# Nanobody variants against a bacterial DUF4258 protein

Target, a bacterial DUF4258 domain-containing protein: MSDVPGHLRASDAKKRIRCIQKDGWVLFSRHAEDEMRKDELSLRDVENVLRGGVVREPEWENGSWRYHVETSKIRVVIAFRDENTLVVVTAMRRNR

Starting nanobody (VHH), numbered sequentially along the chain: QVQLVESGGGLVQPGGSLRLSCAASGFDLDGYVMNWVRQPPGKGLEWVSGINYTGKRTTYADSVEGRFTIIRDNDKKMVYLQMTSLKTEDTAVYYCARITVIDGEDYIDHEGQGTQVTVSS

A model of the two together, with the target as the first chain:
Amino acid sequence: MSDVPGHLRASDAKKRIRCIQKDGWVLFSRHAEDEMRKDELSLRDVENVLRGGVVREPEWENGSWRYHVETSKIRVVIAFRDENTLVVVTAMRRNR
Amino acid sequence: QVQLVESGGGLVQPGGSLRLSCAASGFDLDGYVMNWVRQPPGKGLEWVSGINYTGKRTTYADSVEGRFTIIRDNDKKMVYLQMTSLKTEDTAVYYCARITVIDGEDYIDHEGQGTQVTVSS
């Protein structure tokens, strides 16, 4: 069995995201920062999506479990580093 | 555009205190984890302290825990480092910084000129 952190069902991932936003660490990859700049997404936009968006079941990508968190207009992709830390891997406007 | 300007450094005797300031403009601090890092003479960058975007969680390097306090004021767009019981080993240029993640590894992203702290008798 893989002992990879951050493998959670969507409902548990949603709870962890909320806890991390309140009392944890939200980090950004360089790629996410670049994509946010291209799509004119602010840190507040990402924060709002993580707070209120729909969390999908995880997908294994590039050596970690990834979670898509979406509103109708914005997708944010995250990975958990541990129970108190997540990394925003990318963010983009949908339908552009 | 993001601007970070460090200040408050100076020459102080061992056991003394200083308060460093980092002024931020061009971004919303509520979205950033902020850090202090330092570069001692002739050495590489060393992480000192971090604070989450609400200010409720802080972390410290073992070498400074109990002596340094990181504080943020999001209304004034400021981050501070309160330093007490300073030692000669604390001599360094201090930078406030973000951390960016590249290929799963953390990189210190400091954009200011830093502020010199010199602890000498």

Every structure and every effect on binding described here comes from computation rather than experiment.

## 1. R57K, V101Y

With R57K and V101Y, predicted binding is far weaker than for the starting sequence. Originally, binder R57 hydrogen-bonds to the target's D23 backbone and lies against its W25. Binder V101 nestles among target L27, F28, S29 and V87, pairing its backbone with those of F28 and R30. Tyrosine may be too bulky there, but the mutant has no reliable pose, and either edit could be responsible.

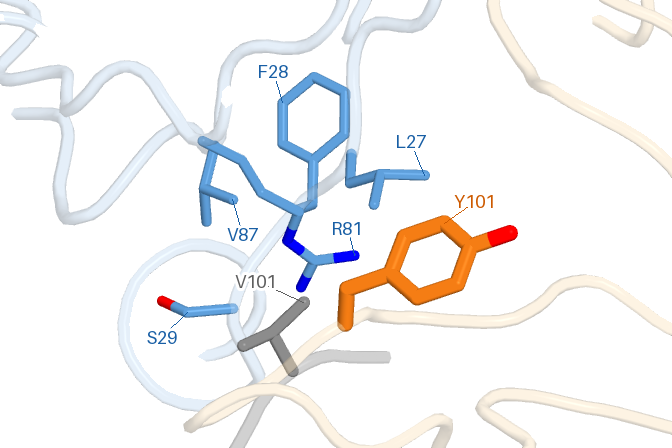
V101Y overlaid on the parent's pose near target L27, F28 and V87, with the old side chain gray, the new one orange and target residues blue. Here and below, any dashes link polar atoms that lie close in one sampled model; only those that persist from model to model count as bonds in the text.

## 2. Y53R, K56R, V101W

This mutant is predicted to bind worse than the parent sequence. In the parent, binder Y53 contacts target Q21, and binder K56 only grazes target D23. The mutant cannot be placed with confidence. Crowding at binder position 101 is again plausible, since tryptophan is much larger than valine.

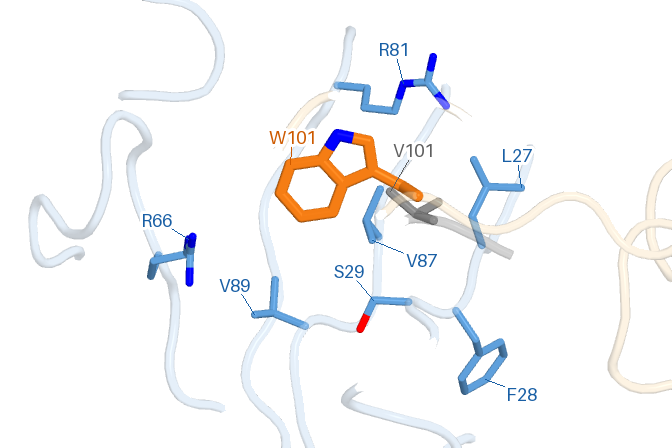
V101W beside target L27, F28, S29 and V87.

## 3. Y53R

Alone, Y53R outperforms the parent sequence in silico and is carried forward. Like tyrosine, arginine rests against target Q21 and hydrogen-bonds to its backbone, so these contacts do not explain the gain. The result suggests that the previous loss came from K56R or V101W.

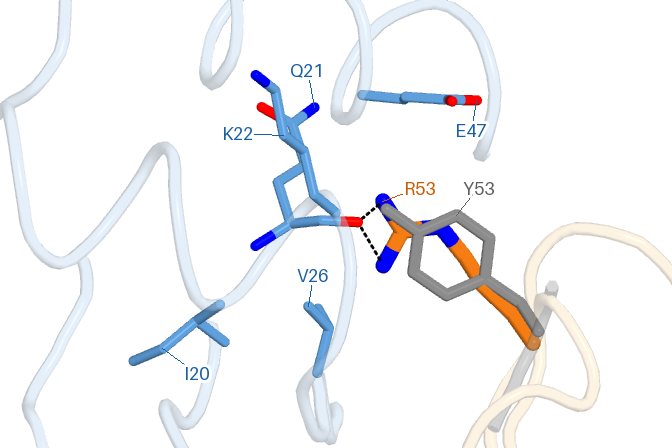
Y53R near target Q21, V26 and E47.

## 4. G31M, K56R, V101I

Together these edits leave predicted binding about level, and none is kept. Binder M31 reaches target L43, R44 and E47, where glycine made little contact. Binder R56 adds a salt bridge to target D23 and a hydrogen bond to the target's K22 backbone. Binder I101 preserves valine's contacts, suggesting that a slightly larger β-branched side chain fits.

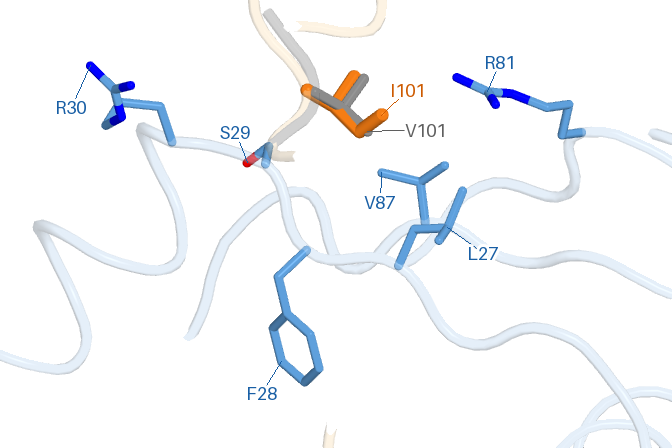
V101I among target L27, F28, S29, R30 and V87.

## 5. Y32Q, R53G

Y32Q with R53G performs much like the parent sequence in silico and is set aside. Binder Q32 still leans on target L43, while binder G53 gives up the contacts with target Q21. Why that loss costs so little is unclear; the edits may offset each other.

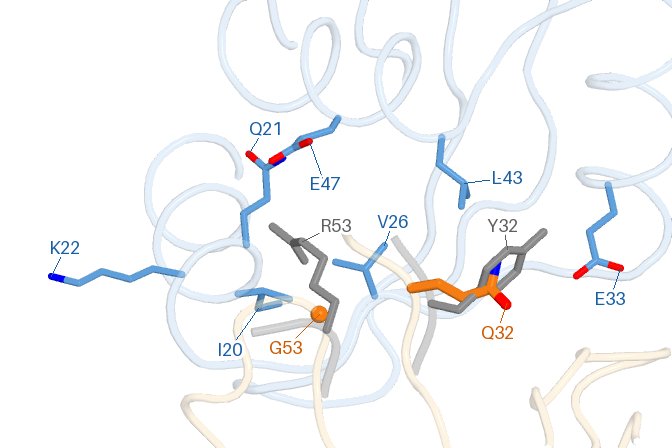
R53G and Y32Q with target Q21, E33, L43 and E47.

## 6. G31Y, R57Y, G104Y

Predicted binding is much weaker with these tyrosines, and no dependable pose emerges. In the parent sequence, binder R57 engages target D23, W25 and N84, whereas both glycines only skim the target. Losing the arginine may matter, as may adding rings where the binder had no side chain.

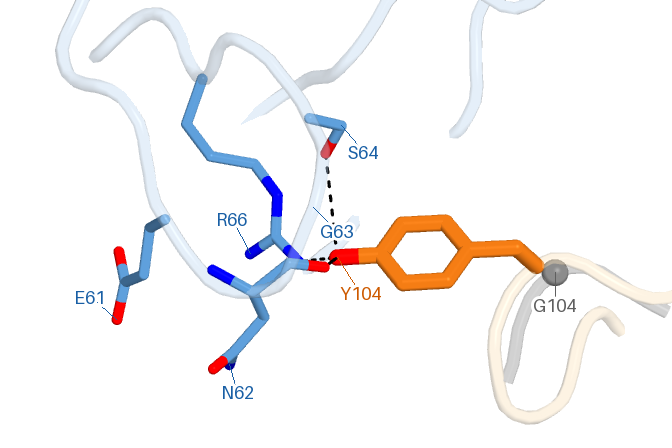
G104Y with target E61, N62, G63, S64 and R66.

## 7. I51W, N52Q

The pair underperforms badly in silico, leaving the binding mode uncertain. In the parent sequence, binder I51 hardly meets target W25, but binder N52 sits against that ring and hydrogen-bonds to the target's G24 backbone. Glutamine's extra methylene could misplace the amide, or the new tryptophan could distort the nanobody locally.

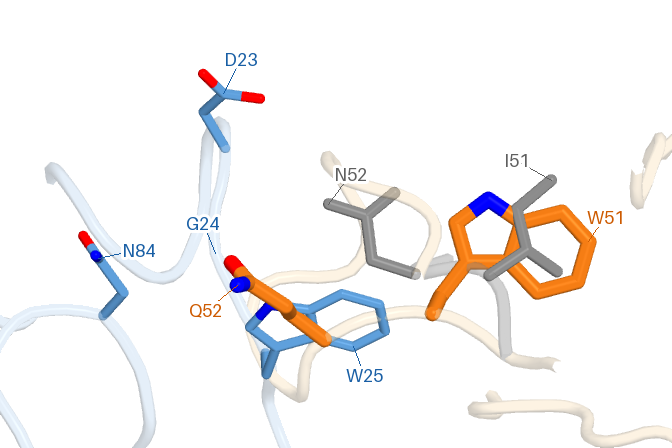
N52Q and I51W overlaid on the parent's pose near target D23, G24, W25 and N84.

## 8. K56R

By itself, K56R makes no appreciable difference to predicted binding, so lysine stays. Arginine turns a packing contact with target D23 into a salt bridge but also approaches the positive target K22, so attraction and repulsion may cancel. This leaves V101W as the likeliest cause of the loss in mutant 2.

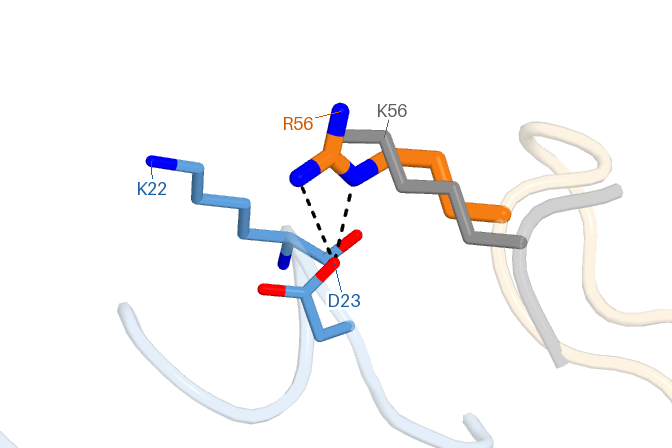
K56R beside target K22 and D23.

## 9. G31L, V33P

This mutant is predicted to bind better and becomes the parent sequence. Binder L31 spreads over target L43, R44 and E47, a helical surface that glycine left largely uncovered. Binder P33 keeps valine's contact with target W25 but not L27. Elsewhere, binder D30 gains a salt bridge to target R44, and binder R57 a hydrogen bond to target N84. Added packing and a stiffer loop could both contribute.

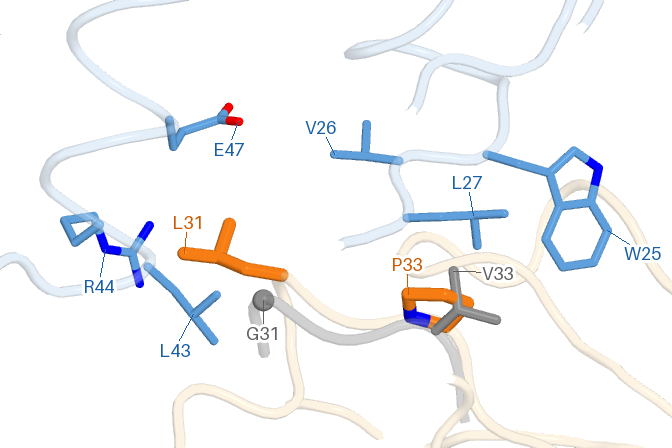
V33P and G31L with target W25, L27, L43, R44 and E47.

## 10. R53L, R57P

R53L and R57P weaken predicted binding sharply, and the modelled pose is unreliable. In the parent sequence, binder R53 hydrogen-bonds to target Q21 and now forms a salt bridge with target E47, while binder R57 hydrogen-bonds to target D23 and N84. Neither new side chain can make such bonds, and proline may also strain the backbone.

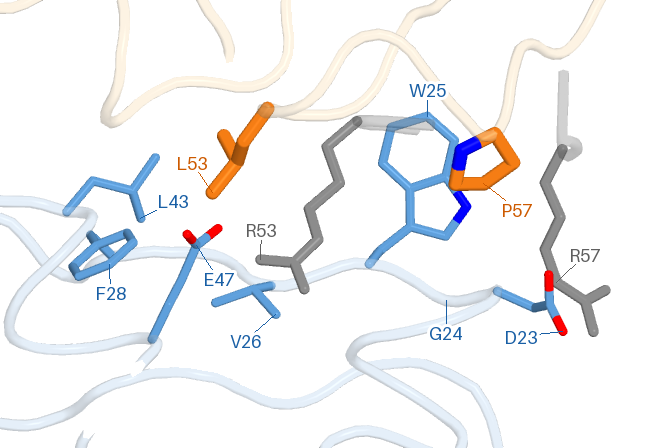
R57P and R53L with target D23, W25, V26 and E47.

## 11. D30E, V101N, D106Q

This combination is predicted to bind far worse, with no trustworthy placement on the target. In the parent sequence, binder D30 and D106 form salt bridges with target R44 and R81, respectively. Glutamate keeps the charge, whereas glutamine removes it. Binder N101 would also put a polar amide beside the hydrophobic target L27 and V87, a plausible cost that is not tested alone.

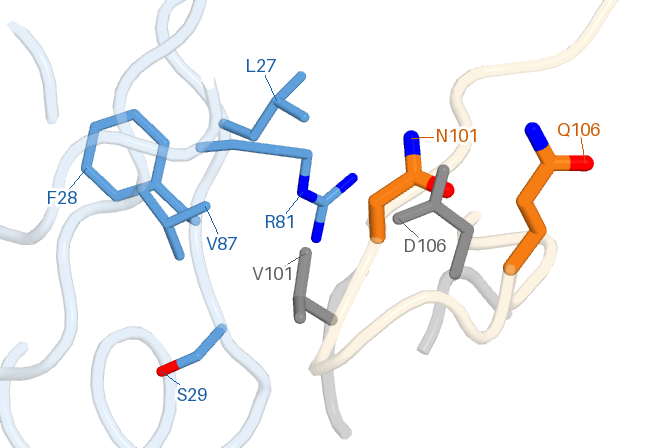
V101N and D106Q with target L27, F28, R81 and V87.

## 12. D28W, P33M

In silico, D28W with P33M falls well below the parent sequence. Binder residue 28 shifts its contact from target L43 to R44, and binder M33 touches target L27 as well as W25. However, binder D30 loses its salt bridge to target R44, and binder R57 lets go of target N84. The larger side chains may displace these polar interactions.

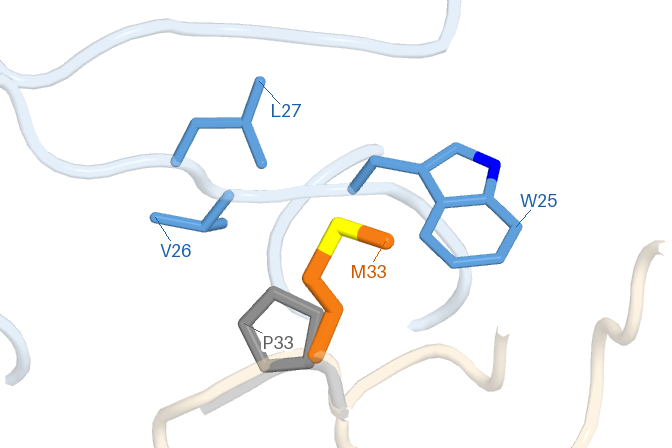
P33M against target W25, V26 and L27.

## 13. P33V, K56R, I102V

Predicted binding is weaker for this mutant. Binder V33 regains target L27, binder R56 pairs with target D23, and binder V102 still touches target R30. Binder D28 gains a salt bridge to target R44, but binder L31, Y32 and R53 lose interactions with target E47, E33 and Q21, respectively. Removing proline may shift the loop, though I102V could contribute to the decline.

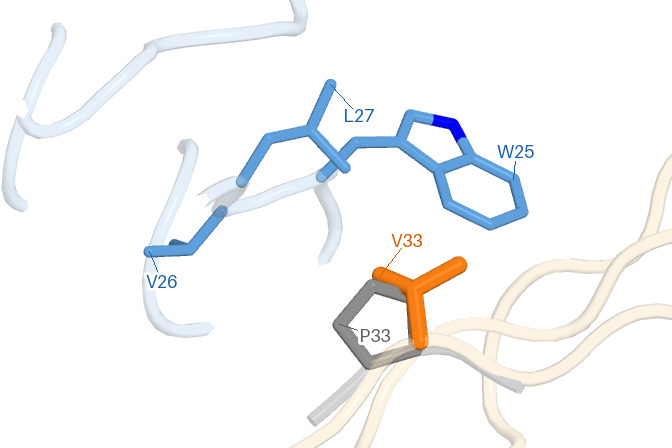
P33V against target W25, V26 and L27.

## 14. P33N, K56R

P33N with K56R underperforms the parent sequence in silico. Binder N33 stays on target W25 and adds a hydrogen bond to the target's V26 backbone, while binder R56 again bridges to target D23. The surrounding gains and losses repeat those of mutant 13. Since K56R alone was neutral in an earlier parent, losing proline is the probable cause.

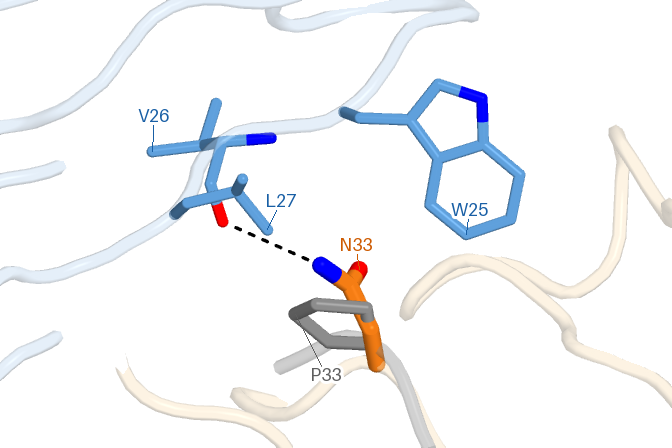
P33N against target W25, V26 and L27.

## 15. L31Y, T54S, D106T

Predicted binding is stronger, and all three edits enter the parent sequence. Binder Y31 covers target L43 and E47 but no longer R44, and binder S54 remains peripheral. Binder T106 replaces the salt bridge to target R81 with a hydrogen bond, and binder G104 gains a backbone hydrogen bond to the same arginine.

Binder P33 and R53 also settle against target L27 and V26, respectively. In exchange, binder D30, R53 and T100 lose interactions with target R44, Q21 and E33, in that order. A closer fit along the target strand may explain the gain, but no single edit can be credited.

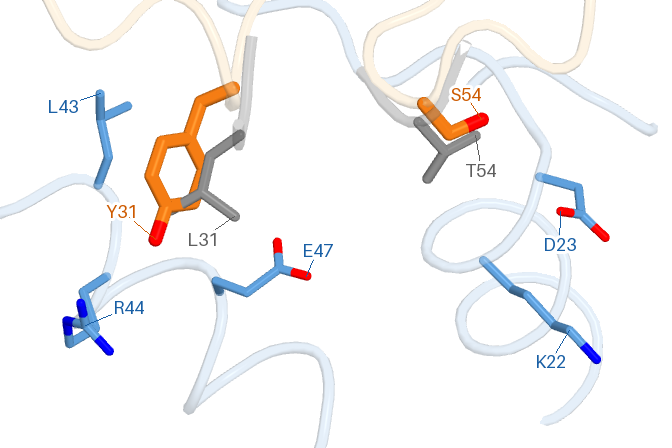
L31Y and T54S with target K22, D23, L43, R44 and E47.

## 16. G50L, S54M

With G50L and S54M, the nanobody is predicted to bind much worse. Binder L50 presses on target W25, which glycine scarcely reached, while binder M54 stays at the margin. Binder Y31 picks up target R44, and binder R53 leaves target V26. Leucine may crowd the space around the target tryptophan, although its effect is not isolated.

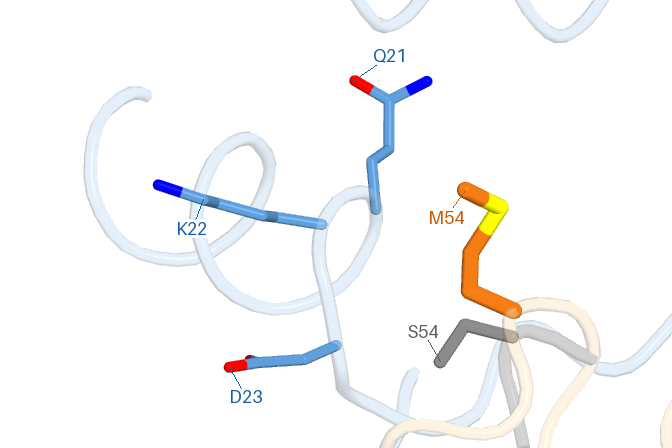
S54M near target Q21, K22 and D23.

## What the predictions favor

Mutant 15 is the best design, carrying G31Y, V33P, Y53R, T54S and D106T. It has a confidently modelled interface and is predicted to bind far better than the start.

Final sequence: QVQLVESGGGLVQPGGSLRLSCAASGFDLDYYPMNWVRQPPGKGLEWVSGINRSGKRTTYADSVEGRFTIIRDNDKKMVYLQMTSLKTEDTAVYYCARITVIDGETYIDHEGQGTQVTVSS

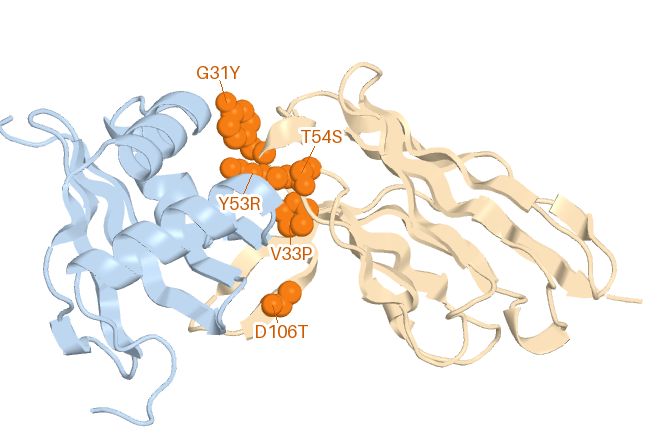
The final complex, with the target pale blue, the binder pale orange and side chains that differ from the start as orange spheres.

The predictions favor a binder that follows the target strand from W25 to F28. At one end, binder N52 and R57 hydrogen-bond to the target backbone and, with binder P33 and T59, surround target W25. Proline appears preferred at position 33, perhaps for loop shape. At the other end, binder T100 and V101 hydrogen-bond to the backbones of target F28 and R30, and a compact, branched hydrophobic side chain suits position 101.

Around this core, the favored designs place leucine or tyrosine at binder position 31 over target L43 and E47, arginine at binder position 53 near target Q21 and E47, and a hydrogen-bond acceptor at binder position 106 facing target R81.

The predictions disfavor aromatic residues or asparagine at binder position 101, replacement of binder N52 or R57, and added bulk at binder position 50, though each warning rests on combined edits. Extra contacts are not enough: several mutants add packing or a salt bridge with no predicted benefit.